Side chains at the interface of a methyltransferase minibinder

A lone tryptophan sits in this binding site, beside a phenylalanine on one of the target's helices. The target is an S-adenosyl-l-methionine-dependent methyltransferase from Desulfoluna, possibly just one domain of it.

Target sequence: MHEQNQTTIDVCTSLFWHLSDKGLGPSEVNRLVKDVFCILQDGGTFTVGFINHQLNSMGWTGHIIDEDAIELVLTILKNEFDYSISTHTVH

Starting binder: DEERRRRIAAVARILTGILDAAFDALQAAEESGASDEEFESAASRFLRLIDRIRSILDEYDDDDDDVRSAKSYLDSAERYVRRRRRRRQ

Here is the predicted structure of the unmutated complex.
Amino acid sequence: MHEQNQTTIDVCTSLFWHLSDKGLGPSEVNRLVKDVFCILQDGGTFTVGFINHQLNSMGWTGHIIDEDAIELVLTILKNEFDYSISTHTVH
Amino acid sequence: DEERRRRIAAVARILTGILDAAFDALQAAEESGASDEEFESAASRFLRLIDRIRSILDEYDDDDDDVRSAKSYLDSAERYVRRRRRRRQ
């Protein structure tokens, strides 16, 4: 019955703790997820470098998000919310 | 029990971040003069996102501050979008 919800909960939990382990507090995690989604929601092909460059222009410093975290974000968007993201591969 | 509460807070933080971005995009489209067809498409996607997030959060107790805040935000955002849709009809 709630198997879909549990999958989303597991992925969200994994993403949150991954980012927290990198030193982000809860408010920073919330803001980073918002900013990454803003970059991704129009579709296209993305690299980790491109995403971090876009994040830097939005006020983030350094290499904020890695490939593993981006894959978790993409999983949430594509599989759980029926969000159509065109083709892209995070290298 | 404590682990469950941490997971709830984590979920609320991630999902509200996603919703926040979608809401900003909808507001930006409206401000830039999106057509009625463009607005309706974006609003429908936004409302589906709200329904999905609410379904997930409804599996949890409302005792958590992050869950309560997220549900309140969902309700406010939904009312805003439904009001804007009615004005375009």

The 89-residue minibinder met the target mainly through its first two helices. At each step, a script swapped one or more binder residues in the working design, the best so far, and the variant was compared with it. All structures and binding effects here were computed, not measured.

Step 1 tried Ser55→Asp, and computed binding stayed about level. On the binder's second helix, aspartate hydrogen-bonded to the target's Asn5 just as serine had, so the added charge seemed to offer little. The starting design stayed.

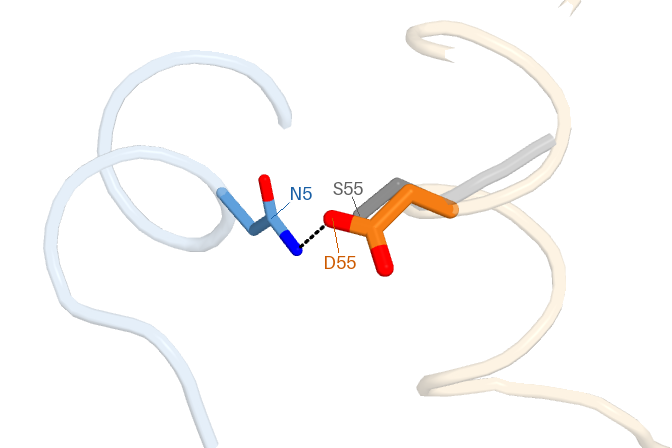
Ser55→Asp beside the target's Asn5, with the old side chain gray, the new one orange and target residues blue. These views use one predicted model apiece and draw its polar contacts as dashes; the discussion ignores those that don't recur across predictions.

Step 2 combined Arg7→Lys, Arg13→Tyr and Ser41→Glu, which were predicted to improve binding. On the first helix, Tyr13 kept arginine's contacts with the target's Phe16, Pro26 and Asn30 and added packing against Asn30, a surface that plausibly suits a flat ring. Lys7 gave up a salt bridge to the target's Asp10, and position 41 had no lasting contact either way. The credit could not be divided, and all three entered the working design.

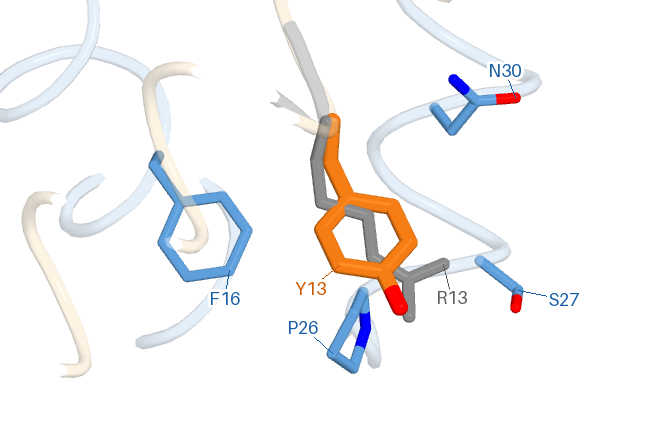
Arg13→Tyr with the target's Phe16, Pro26, Ser27 and Asn30.

With Ala25→Gly, Arg52→Gln and Glu59→Lys in step 3, computed binding fell sharply. The variant could not be placed reliably on the target and was dropped. Arg52 had hydrogen-bonded to the target's Gln4, Asn5 and Thr8 and formed a salt bridge with its Glu80, which neutral glutamine cannot do. Glycine may also have loosened the first helix, and lysine reversed a charge beside the target's Asn5.

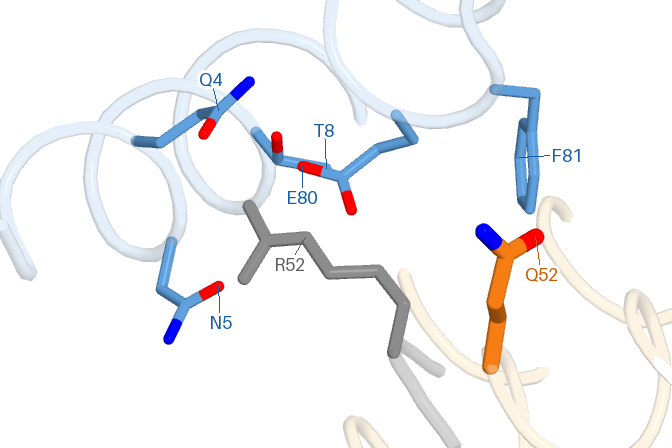
Arg52→Gln with the target's Gln4, Asn5, Thr8, Glu80 and Phe81.

Step 4 brought Ala9→Val, Ala21→Leu and Arg52→Thr, and the binder became far less likely to bind, by the model. Short Thr52 hardly reached the target's Asn5 and Glu80. Val9 added contact with the target's Trp17, while Leu21 put more bulk against its Lys34 and Phe37. Lost reach at 52 or crowding at 21 could have been responsible, and none of the swaps was kept.

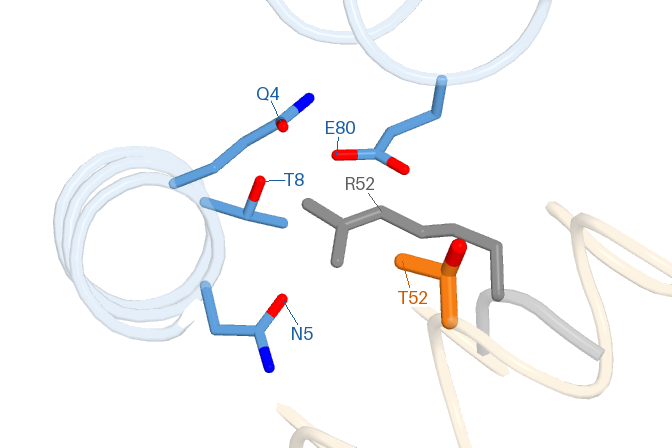
Arg52→Thr with the target's Gln4, Asn5, Thr8 and Glu80.

In step 5, Leu49→Met sent computed binding up. Leucine had rested on the target's Phe81, and methionine reached Tyr83 as well, probably because its long, flexible chain could settle against both rings. The binder's Leu15 also gained contact with Phe81. Met49 joined the working design.

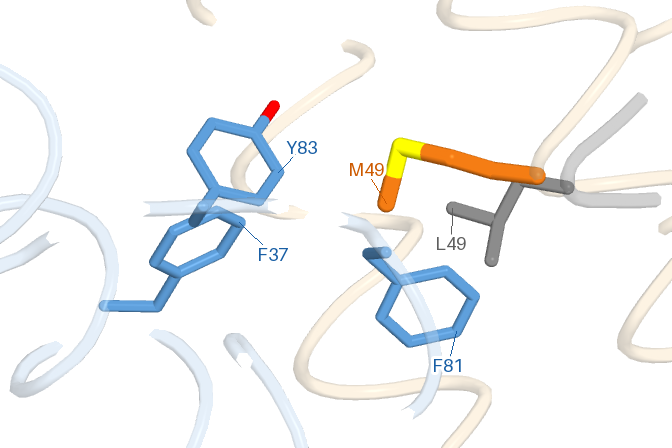
Leu49→Met with the target's Phe37, Phe81 and Tyr83.

Step 6 tried Arg6→Phe, Arg52→Leu and Glu59→Arg, with little change in predicted binding. Leu52 lost the salt bridge but packed against the target's Glu80 and Phe81. Phe6 spread from the target's Trp17 onto Thr13 and Phe16, and Arg59 hydrogen-bonded to the target's Gln6 instead of Asn5. Arg52 was thus replaceable in this company, perhaps because new packing compensated. The working design stood.

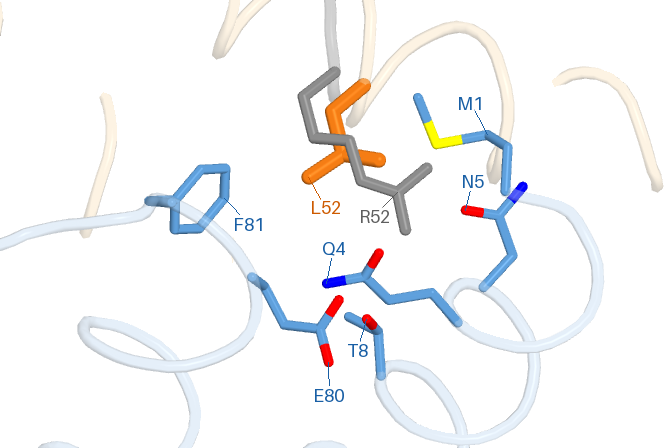
Arg52→Leu with the target's Gln4, Asn5, Thr8, Glu80 and Phe81.

The swaps in step 7, Ile18→Tyr, Arg45→Leu and Met49→Ile, were predicted to impair binding. Ile18 had nestled among the target's Val33, Phe37, Ile76, Leu77 and Phe81. Tyrosine lost Val33 and Ile76, suggesting a poorer fit to this hydrophobic patch. Leu45 and Ile49 both let go of the target's Tyr83, and the set was discarded.

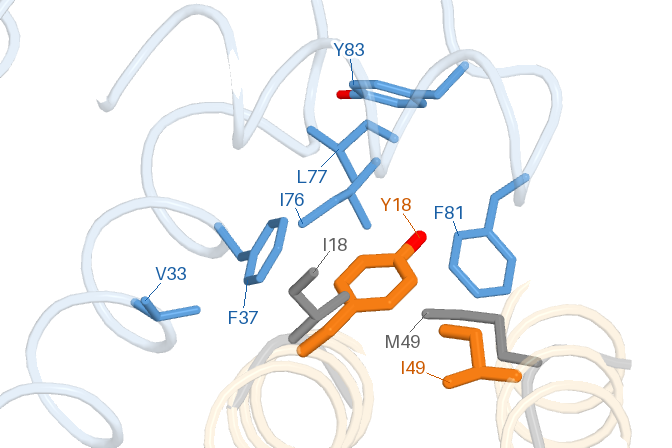
Ile18→Tyr and Met49→Ile with the target's Val33, Phe37, Ile76, Leu77, Phe81 and Tyr83.

Step 8 made Ala10→Gly, Leu15→Val and Glu59→Ser, and computed binding went down. Each smaller residue drew back from the target: Gly10 from Thr13 and Phe16, Val15 from Cys12 and Phe81, and Ser59 from its hydrogen bond with Asn5. The thinner interface probably explained the loss, and the larger residues stayed.

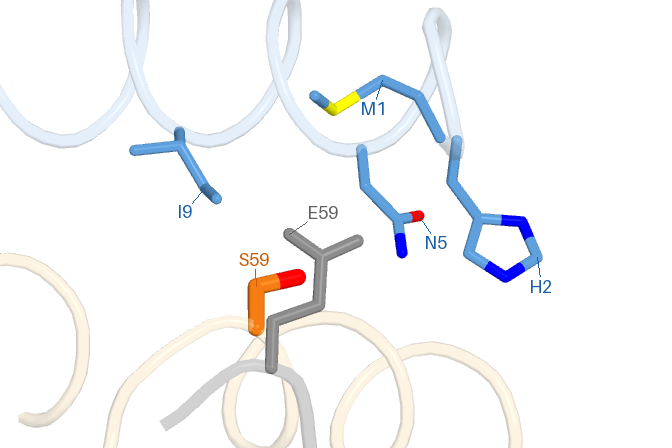
Glu59→Ser with the target's Met1, His2, Asn5 and Ile9.

After Lys7→Asp, Tyr13→His and Ile14→Asp in step 9, the model rated binding much less likely. No dependable bound arrangement emerged, and the variant was rejected. Ile14 had lain against the target's Cys12, Leu15, Phe16 and Val33, where burying a charge should be costly. That made Asp14 the likeliest cause, though it was not tested alone.

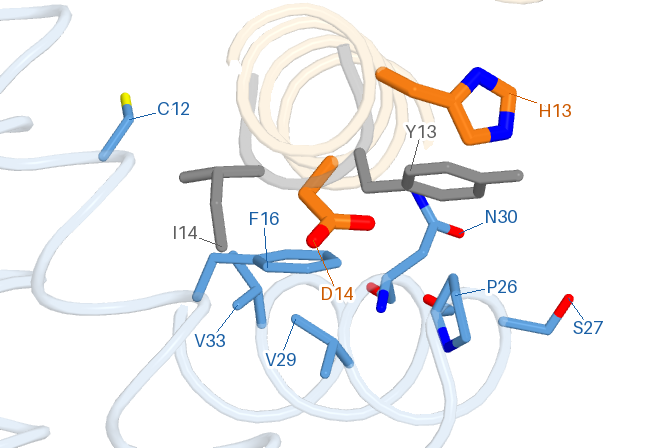
Ile14→Asp and Tyr13→His, laid onto the earlier design's pose, with the target's Cys12, Phe16, Pro26, Asn30 and Val33.

Step 10 introduced Arg52→Glu, Ile53→Leu and Glu59→Ile, which lowered computed binding. Glu52 put a negative charge near the target's Glu80, likely turning attraction into repulsion. Leu53 still touched the target's Phe81, while Ile59 lay against Asn5 without the former hydrogen bond. None was carried forward.

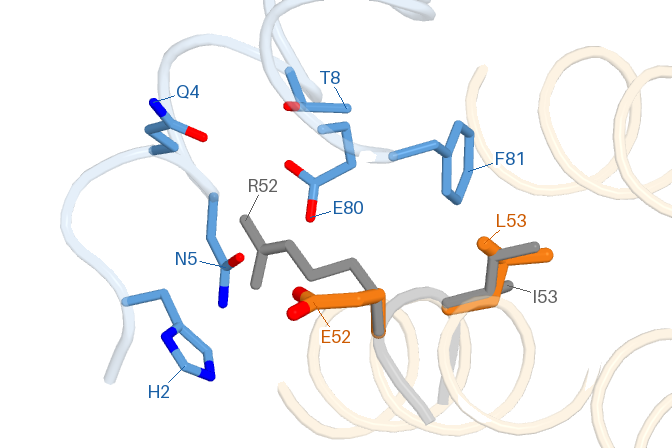
Arg52→Glu and Ile53→Leu with the target's Asn5, Thr8, Glu80 and Phe81.

Arg6→Val, Tyr13→Glu and Ile14→Pro, in step 11, left predicted binding roughly where it was. Val6 stayed on the target's Trp17, and Glu13 lost the target's Phe16 but added a hydrogen bond to Asn30. Pro14 touched only the target's Cys12 and Val29. Proline usually strains a helix, and the contacts did not explain why it was tolerated. The working design was unchanged.

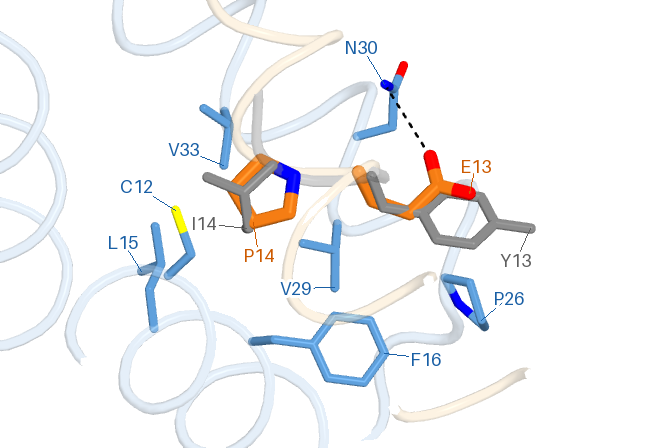
Tyr13→Glu and Ile14→Pro with the target's Cys12, Phe16, Pro26, Val29 and Asn30.

Step 12 tried Thr16→Val, and the binder was less likely to bind, by the model. The two side chains are similar in shape, but valine lacks the hydroxyl, and the hydrogen bond to the target's Asn30 disappeared. With no other swap involved, that bond was the probable reason. Thr16 stayed.

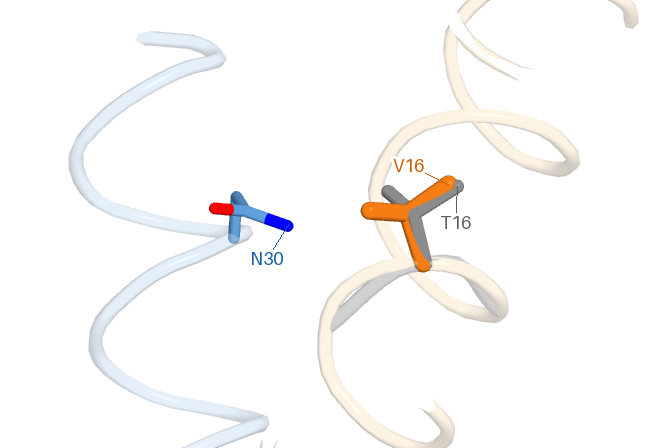
Thr16→Val beside the target's Asn30.

In step 13, Arg6→Met, Ala10→Val and Ala21→Asn were predicted to impair binding severely. Met6 kept the target's Trp17, Val10 lost its Thr13, and Asn21 added contact with its Cys38 while hydrogen-bonding to Gln41. The binder's Tyr13 also came off the target's Phe16. These changes hardly accounted for so large a drop, though both alanine positions may have had little spare room. The swaps were dropped.

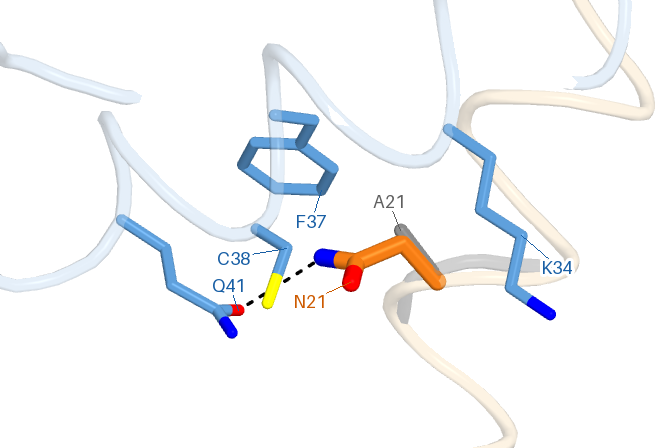
Ala21→Asn with the target's Lys34, Phe37, Cys38 and Gln41.

Step 14 combined Asp24→Ser, Arg45→Tyr and Met49→Val, and computed binding declined. Ser24 gave up the salt bridge to the target's Lys34. Tyr45 still met the target's Tyr83, but Val49, like isoleucine earlier, reached only Phe81. Either loss could have mattered, and the working design stood.

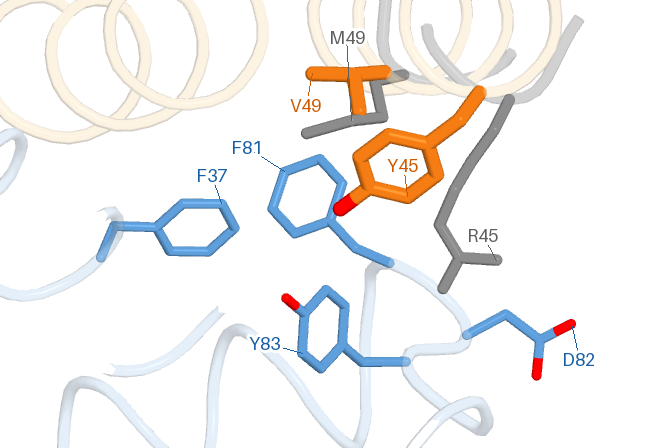
Arg45→Tyr and Met49→Val with the target's Phe37, Phe81, Asp82 and Tyr83.

With Ile14→Val, Asp20→Lys and Tyr60→Phe in step 15, computed binding rose. Val14 kept the target's Cys12 and Leu15 but lost Phe16 and Val33. Lys20 traded a salt bridge with the target's Lys34 for a hydrogen bond to Asn30, while still lying against Lys34. Phe60, in a loop, stayed on the target's Ile9, a nonpolar partner with no use for a hydroxyl. The contacts singled out no clear cause, and all three entered the working design.

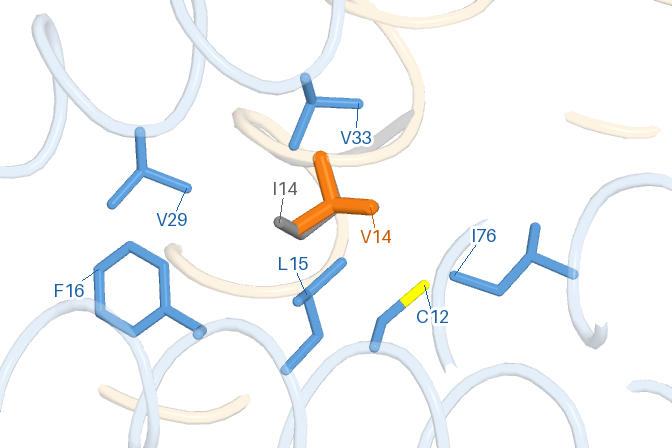
Ile14→Val with the target's Cys12, Leu15, Phe16 and Val33.

Step 16 made Ala9→Val, Ser55→Asp and Phe60→Leu, and the predicted chance of binding barely moved. Val9 touched the target's Phe16 as alanine had, Asp55 hydrogen-bonded to its Asn5, and Leu60 only grazed its Ile9. A small gain and a small loss may have cancelled, and none was adopted.

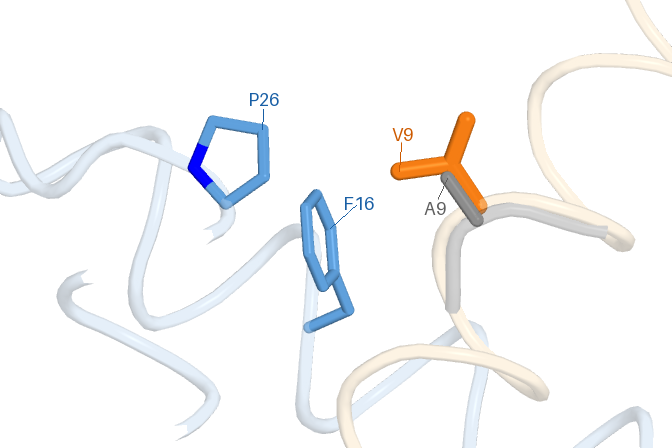
Ala9→Val with the target's Phe16 and Pro26.

In step 17, Ala10→Ile, Glu59→Lys and Phe60→Tyr sent computed binding steeply down. Ile10 lost the target's Cys12 and Thr13, lying against Phe16 and Trp17 instead, and the binder's Ala9, Tyr13 and Val14 lost contacts too, as though the helix had been nudged outward. Lys59 lost the hydrogen bonds to the target's His2 and Asn5, while Tyr60 still met Ile9. The variant was set aside.

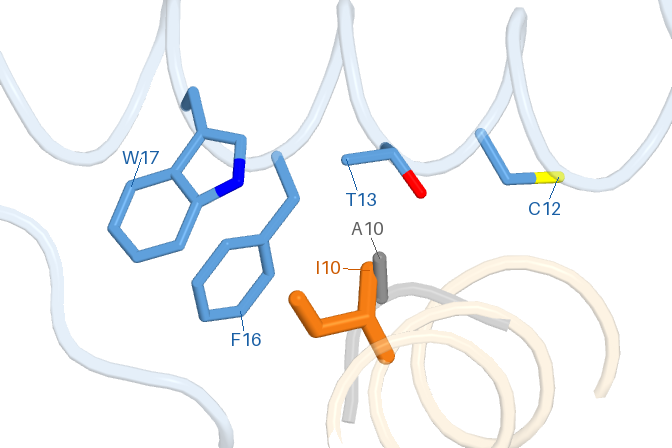
Ala10→Ile with the target's Cys12, Thr13, Phe16 and Trp17.

The best design overall was the one from step 15, carrying Arg7→Lys, Arg13→Tyr, Ile14→Val, Asp20→Lys, Ser41→Glu, Leu49→Met and Tyr60→Phe. It was predicted to bind far better than the start, with a confidently modelled interface.

Final binder: DEERRRKIAAVAYVLTGILKAAFDALQAAEESGASDEEFEEAASRFLRMIDRIRSILDEFDDDDDDVRSAKSYLDSAERYVRRRRRRRQ

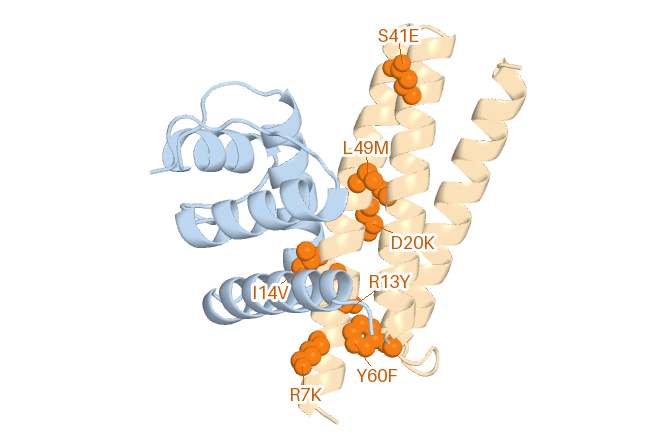
The final complex, with the target pale blue, the binder pale orange and side chains that differ from the start as orange spheres.

For this target, the predictions favor a hydrophobic center with polar edges. The clearest preferences, each tested alone, were methionine at binder position 49, spanning the target's Phe81 and Tyr83, and threonine at 16, hydrogen-bonding to its Asn30. The remaining evidence came from grouped swaps and is less certain. It favors aliphatic side chains at 14, 15 and 18, facing the target's patch from Cys12 to Phe81, and alanine at 10 and 21. Around that center, the best design used Tyr13 and Lys20 near the target's Asn30, Asp24 against its Lys34, Arg52 against its Glu80 and Glu59 beside its Asn5, although 13, 52 and 59 each tolerated a substitute in some company. The predictions argue against bulk at 10 and 21, a charge at 14, tyrosine at 18, shorter branched residues at 49, an acid at 52 and lysine at 59.